The target is a response regulator receiver domain-containing protein from Mucilaginibacter.

Target sequence: MKKILLVDDNLDIVQIVEEVLAYEGFEVKAEMSGYGLIAIAEEYLPDLVILDYRLGDGNGGELCQQMKTCTALKHIPVIIFSAYIQPGSDLSDFGCDEVILKPFDLEVLAETVKRLLYRNAVKL

Starting binder: MPRRYFRALYKLFTRIFRIEDARSAEELEAEYEVLRDRLQEILAAIESDEDASEQDVRLARAVDKFLKNLFEEGARRIAQQ

Here is the predicted structure of the unmutated complex.
């Protein structure tokens, strides 16, 4: 079973995303803040991480950068949720694998997760 | 096969964000009523469907809570203009 680590401080979004991803057959661990996320990820060893860009104690872009410089975690795909794109913003500098804008389509979220989790799958 | 309630709730979820665009109490209430009525139709369908799952109920209730919370935030925002 593929494991997903979700970090978002909006309880409503967390509950909805948890239900959608559980329906797709994924195990989900949710955190309300980015505090200690590297340690949590090293212990949980998720197959994919979803980070809200705006977190009360930091931002998801910086956390993504930290994950991508960590030998144990750098291979894990990272999706960043962003509630708003300011003109000139470029979240790709954090090394994330995908950016999903809020408002987002839940089907698109589920398909993006599956695509990133199975991007190296061999069908034969 | 995808469950049809999930697909309907996915579409509704995206539309709920229209609440954030409301600039007056009248706009906010109009958007809320449309979305609330649609959500109540889905909830009623789930309740009458013997094949509906607890997952359908949990997602529908989570979307309902999100809609209510977003409406309340919108009302506070507009009252503070």
């Amino acid at each position: 079973m593929k494991k997903i680590l979700l970090v978002d401080d909006n309880l409503d979004i967390v509950q909805i995303v948890e239900e959608v991803l559980a329906y797709e057959g994924f195990e989900v661990k949710a955190e309300m803040s980015g505090y200690g996320l590297i340690a949590i990820a090293e212990e949980y060893l998720p197959d994919l991480v979803i980070l809200d860009y705006r977190l009360g104690d930091g931002n998801g872009g910086e956390l993504c950068q930290q994950m991508k410089t960590c030998t144990a975690l750098k291979h894990i795909p990272v999706i960043i949720f962003s509630a708003y794109i300011q003109p000139g913003s470029d979240l790709s500098d954090f090394g994330c694998d995908e950016v999903i804008l809020k408002p987002f389509d839940l089907e698109v979220l589920a398909e993006t997760v599956k695509r990133l989790l199975y991007r190296n799958a061999v069908k034969l | 096969m995808p469950r049809r309630y999930f697909r309907a709730l996915y579409k509704l979820f995206t539309r709920i964000f229209r609440i954030e665009d409301a600039r007056s109490a009248e706009e906010l209430e109009a958007e809320y009523e449309v979305l609330r009525d649609r959500l109540q139709e889905i909830l009623a369908a789930i309740e009458s469907d013997e094949d509906a799952s607890e997952q359908d109920v949990r997602l529908a209730r989570a979307v309902d809570k999100f809609l209510k919370n977003l409406f309340e935030e919108g009302a506070r925002r507009i009252a503070q203009q």

All structures and binding effects here are model predictions, and experiments might show something different.

## Design 1: Y10W

Tyr10, in the binder's first helix, packs against the target's Val20, Leu106 and Glu107. With Y10W, the design ranks lower than the start, which remains the incumbent. Tryptophan touches the same residues, so the contacts do not explain the drop.

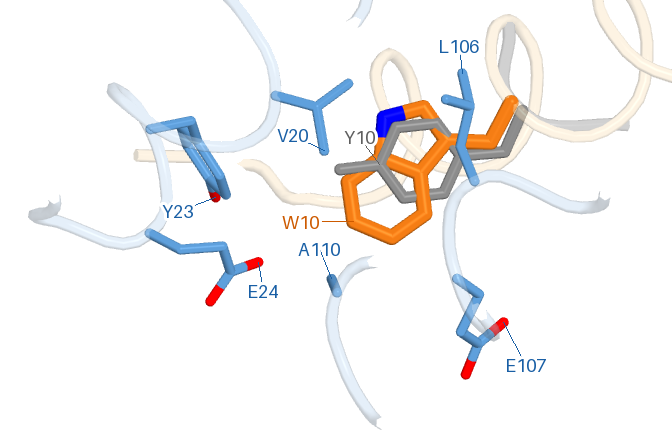
Y10W near the target's Val20, Leu106 and Glu107, with the old side chain gray, the new one orange and target residues blue. Here and below, any dashes link polar atoms that lie close in one sampled model; the description keeps to bonds found in a majority of the models.

## Design 2: T14R

One turn along the helix, Thr14 hydrogen-bonds to the backbone of the target's Phe104. T14R is predicted to be beneficial and is carried forward in the new incumbent. Arginine bonds to the backbone of Pro103 instead. Its long, flexible side chain may reach this target loop more comfortably than threonine can.

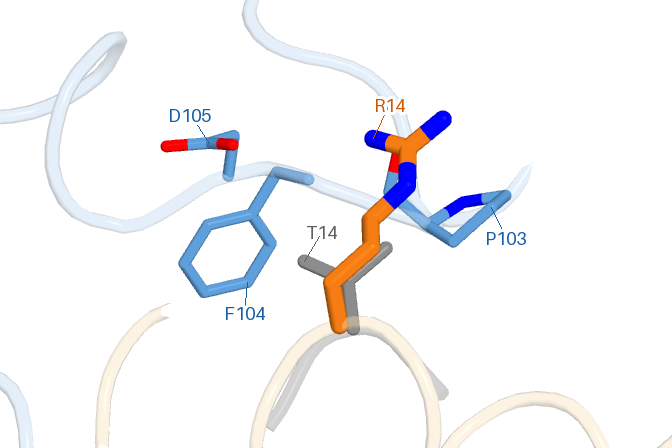
T14R beside the target's Pro103, Phe104 and Asp105.

## Design 3: F66H

Phe66, in the binder's third helix, lies against the target's Asp12, Ile13 and Ile16. F66H reduces predicted binding. Histidine gains a hydrogen bond to Asp12 but loses touch with Ile13, suggesting that covering the isoleucines is worth more than the added polar contact.

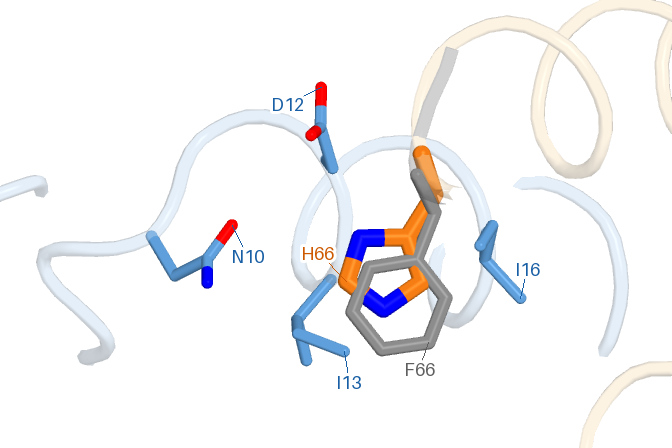
F66H with the target's Asp12, Ile13 and Ile16.

## Design 4: A62L+F66R

This design changes Phe66 again, along with Ala62, which sits against the target's Gln15 and Ile16. It ranks far below the incumbent, and no reliable binding pose emerges. Leucine could crowd the space alanine occupies, or arginine could bring charge onto the isoleucines, but their effects cannot be separated.

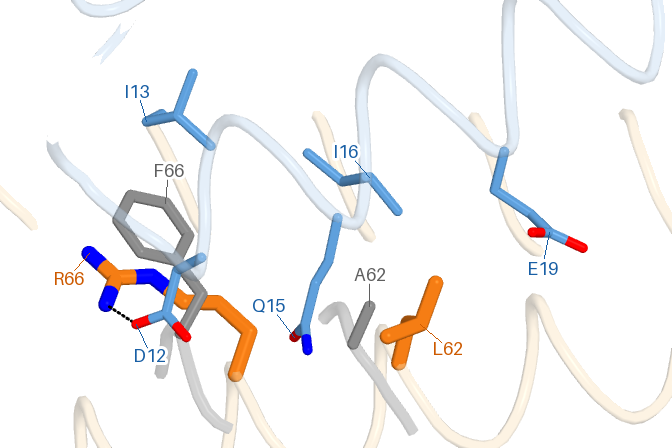
A62L+F66R near the target's Asp12, Ile13, Gln15 and Ile16.

## Design 5: F17Y

F17Y adds a hydroxyl to the first-helix ring that rests on the target's Pro103. The mutation is predicted to be neutral and is not kept. Tyrosine rests on the same proline, so the ring appears to do the work while the hydroxyl adds little.

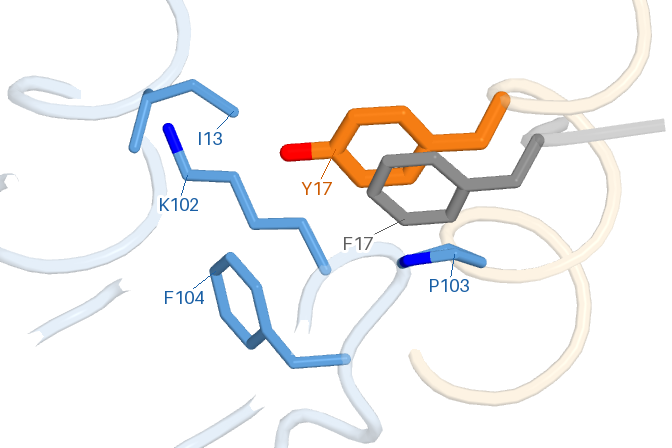
F17Y beside the target's Pro103 and Phe104.

## Design 6: L59H

In the incumbent, Leu59 of the third helix contacts the target's Ile16. L59H is predicted to destabilize the complex severely, leaving the binder's placement uncertain. A polar, rigid ring is probably a poor substitute for leucine against this nonpolar surface.

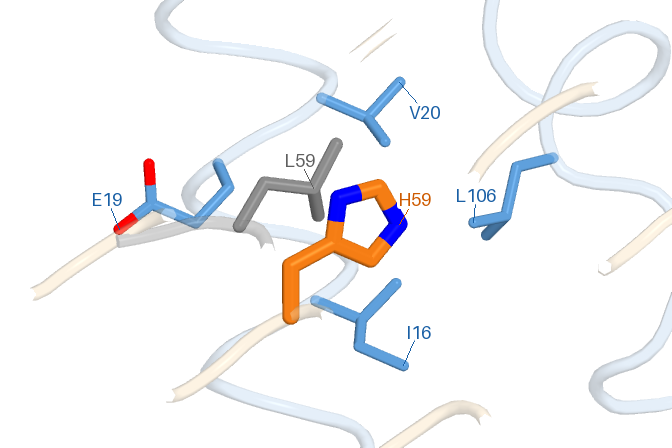
L59H among the target's Ile16, Glu19, Val20 and Leu106.

## Design 7: F17Y+F66E

Here the binder's ring on the target's Pro103 changes together with its ring on Asp12, Ile13 and Ile16. Predicted binding falls sharply, with no dependable pose. Since F17Y alone is neutral, F66E is the likely cause: it would put a negative charge beside Asp12 and strip the isoleucines of their nonpolar cover.

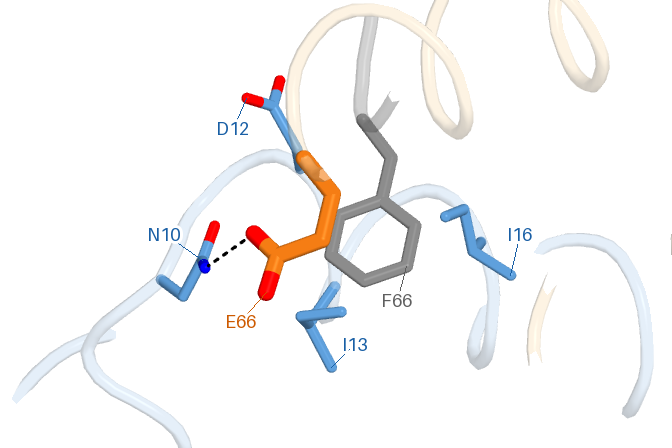
F66E with the target's Asp12, Ile13 and Ile16.

## Design 8: F17S+K65R

Phe17 covers the target's Pro103, while the incumbent's Lys65, in the third helix, forms a salt bridge with the target's Asp12. The double mutant ranks much lower. Serine only grazes Pro103, and arginine trades the salt bridge for a hydrogen bond to Gln15. Either loss could matter, though a need for a ring at position 17 would fit the tolerance of tyrosine there.

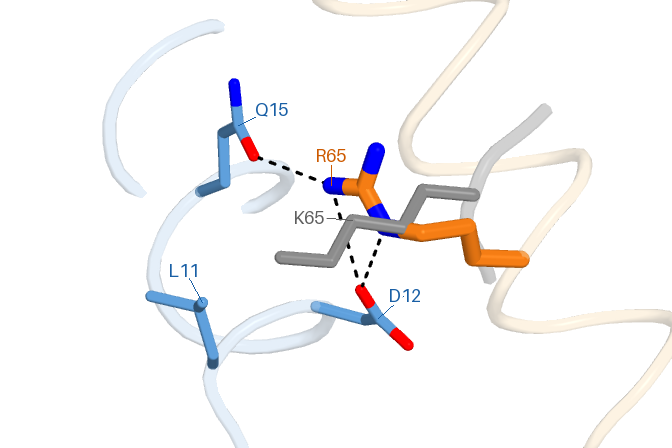
K65R near the target's Asp12 and Gln15.

## Design 9: F6L+Y10I

Both mutations replace first-helix aromatics: Phe6 leans on the target's Tyr23, and Tyr10 spans Val20, Leu106 and Glu107. The pair is predicted to be deleterious. Leu6 keeps Tyr23, but Ile10 no longer reaches Val20. Elsewhere, the binder's Arg3 lets go of Tyr23 and its Ala62 leaves Ile16, so the smaller side chains may together loosen the fit beyond their own sites.

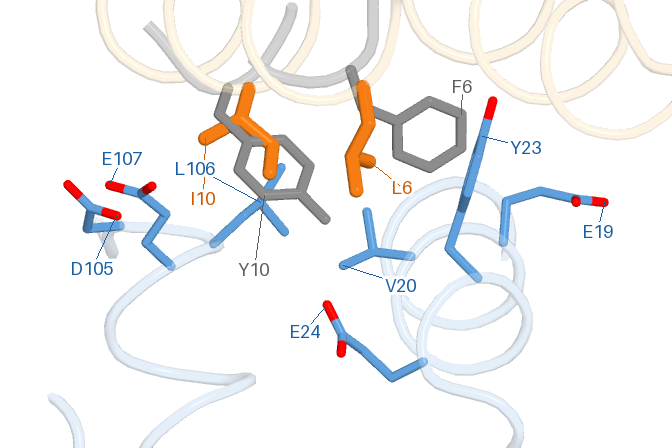
F6L+Y10I with the target's Val20, Tyr23, Leu106 and Glu107.

## Design 10: R3H+F13M

Arg3, in the binder's opening loop, packs against the target's Tyr23. Phe13, in the first helix, nestles among the target's Ile13, Ile16, Phe104 and Leu106. Changing both greatly reduces predicted binding. His3 still meets Tyr23, whereas Met13 loses Ile13 and Phe104. Methionine probably fills this hydrophobic site less well than a broad ring, although R3H may contribute.

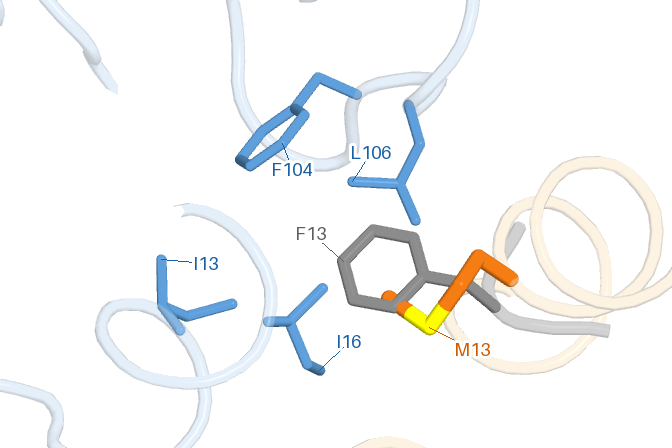
F13M among the target's Ile13, Ile16, Phe104 and Leu106.

## Design 11: F6M+F66N

These mutations replace the binder's phenylalanines on the target's Tyr23 and on its Asp12, Ile13 and Ile16. The design ranks far lower and has no trustworthy pose. Small, polar asparagine would leave the isoleucines poorly covered, consistent with the other changes at position 66, but F6M may share responsibility.

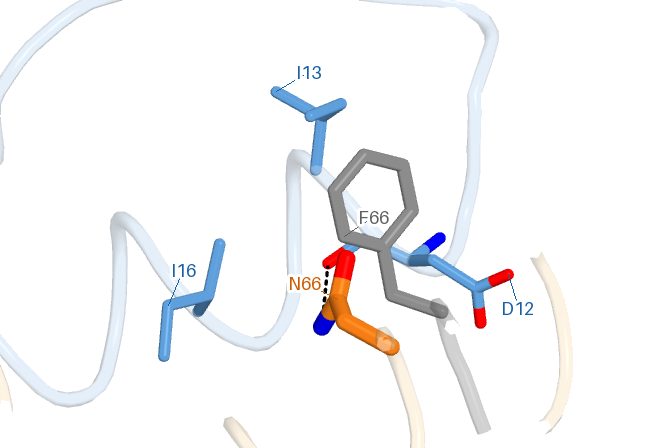
F66N near the target's Asp12, Ile13 and Ile16.

## Design 12: L59F

L59F enlarges the binder's contact with the target's Ile16 while keeping it nonpolar. It is predicted to be strongly deleterious, and the binder cannot be placed with confidence. Alongside L59H, this suggests that shape matters as well as hydrophobicity: a flat ring may not fit where branched leucine does.

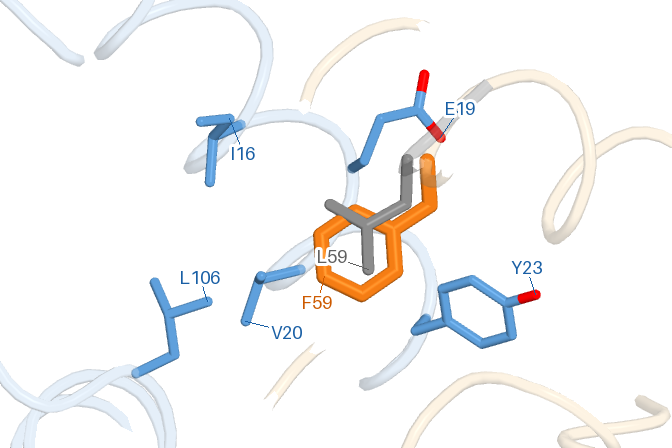
L59F among the target's Ile16, Glu19, Val20, Tyr23 and Leu106.

## Design 13: M1S

Met1, at the binder's tip, only brushes the target's Tyr23. With M1S the design ranks lower. Serine makes no lasting contact with the target, but losing so marginal a touch does not clearly account for the result.

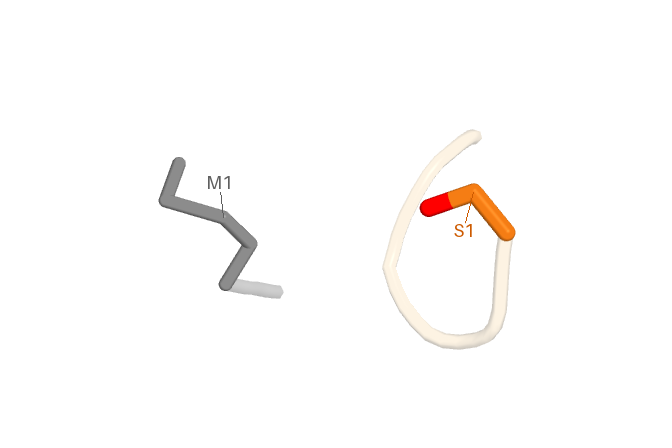
M1S, with the old binder laid onto the new pose and no target residue close enough to draw.

## Design 14: R3W

R3W swaps the loop arginine lying against the target's Tyr23 for a large aromatic. Predicted binding is greatly reduced. Tryptophan keeps the packing and even hydrogen-bonds to Tyr23, but the binder's Leu59 loses Ile16. A ring here may disturb how the third helix sits, so a local gain need not help the whole interface.

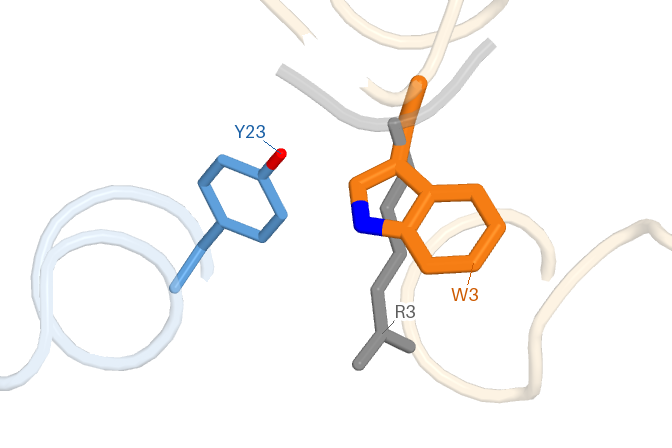
R3W beside the target's Tyr23.

## Design 15: F13L+R58E

Phe13 occupies the target's hydrophobic site around Ile16 and Phe104, and Arg58, in the third helix, forms a salt bridge with the target's Glu19. Together, the mutations are predicted to destabilize the complex heavily, and no convincing pose remains. Leucine may underfill the site, while glutamate would turn attraction to Glu19 into repulsion. Neither is tested alone.

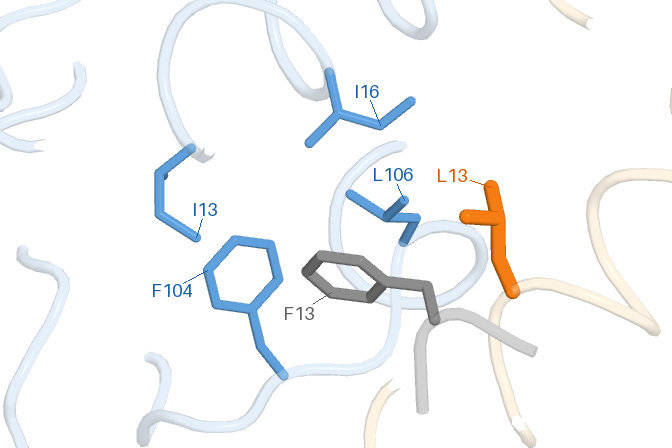
F13L with the target's Ile13, Ile16, Phe104 and Leu106.

## Design 16: R14F

The incumbent's Arg14 hydrogen-bonds to the backbone of the target's Pro103. R14F ranks lower, so arginine stays. Phenylalanine packs against Pro103 and Phe104 but cannot make that bond. Taken with T14R, this suggests that the loop favors a long hydrogen-bond donor over bulk alone.

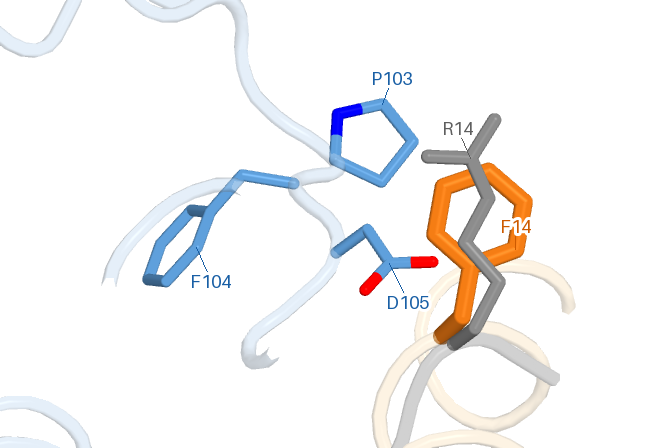
R14F beside the target's Pro103, Phe104 and Asp105.

## Design 17: F6R+V63I

Phe6 rests on the target's Tyr23, and Val63, in the third helix, on its Ile16. Predicted binding is improved, and both mutations join the incumbent. Arg6 keeps the Tyr23 packing, adds a backbone hydrogen bond with it, and forms salt bridges with the target's Glu24, Glu107 and Glu111, despite the like charge of nearby Lys114. Ile63 only skims Ile16 and Leu106.

The pose also shifts. The binder's Tyr10 leaves Val20 to pack on Tyr23 and hydrogen-bond to Glu24, and its Arg14 gains a salt bridge with Asp105. Its Phe13 loses Ile13, and its Leu59 loses Ile16. Charge pairing with the acidic patch is a plausible source of the gain, but neither mutation is isolated.

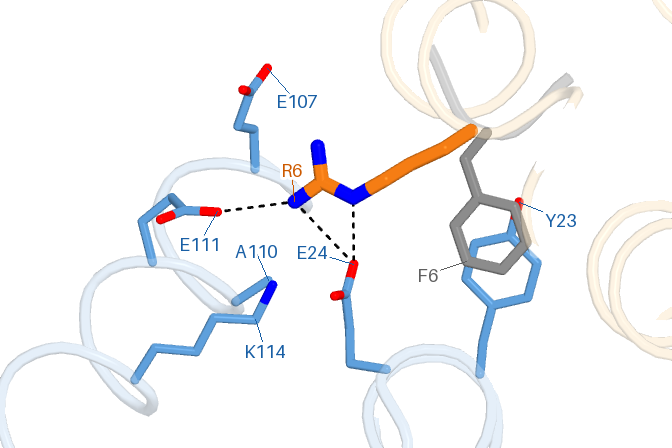
F6R with the target's Tyr23, Glu24, Glu107, Glu111 and Lys114, the old binder laid onto the new pose.

## What the predictions favor

The best design overall is F6R+T14R+V63I, which ranks far above the start and has a confidently predicted interface.

Final binder: MPRRYRRALYKLFRRIFRIEDARSAEELEAEYEVLRDRLQEILAAIESDEDASEQDVRLARAIDKFLKNLFEEGARRIAQQ

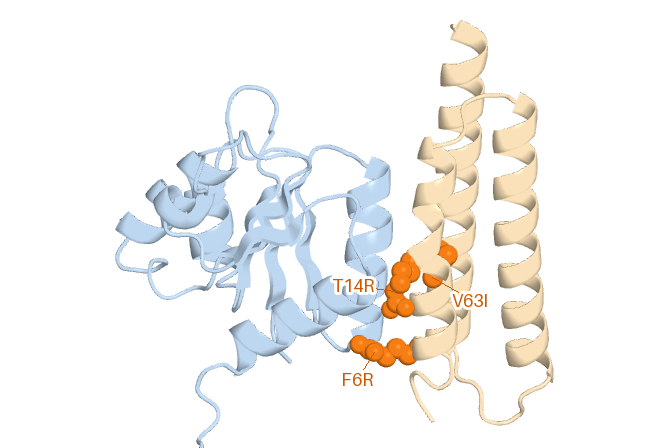
The final complex, with the target pale blue, the binder pale orange and side chains that differ from the start as orange spheres.

The predictions favor a well-fitted hydrophobic center. The binder keeps phenylalanine at position 13 against the target's Ile16, Phe104 and Leu106, and at 66 over Ile13 and Ile16. Position 17 takes phenylalanine or tyrosine on Pro103. Tyrosine at 10 and leucine at 59, which ends up against Val20 and Tyr23, outrank the replacements tried.

Around that center, the target's acidic residues appear to suit positive and polar partners: the binder's Arg6 for Glu24, Glu107 and Glu111, Arg14 for Asp105, Arg58 for Glu19, and Asn69 for Asp12. The binder's Arg3 holds the target's Tyr23.

The predictions argue against polar or charged residues at binder position 66, rings at 59 and 14, and tryptophan at 3 or 10. Shrinking positions 13 or 17 and making 58 acidic also look risky, though that evidence comes only from paired mutations.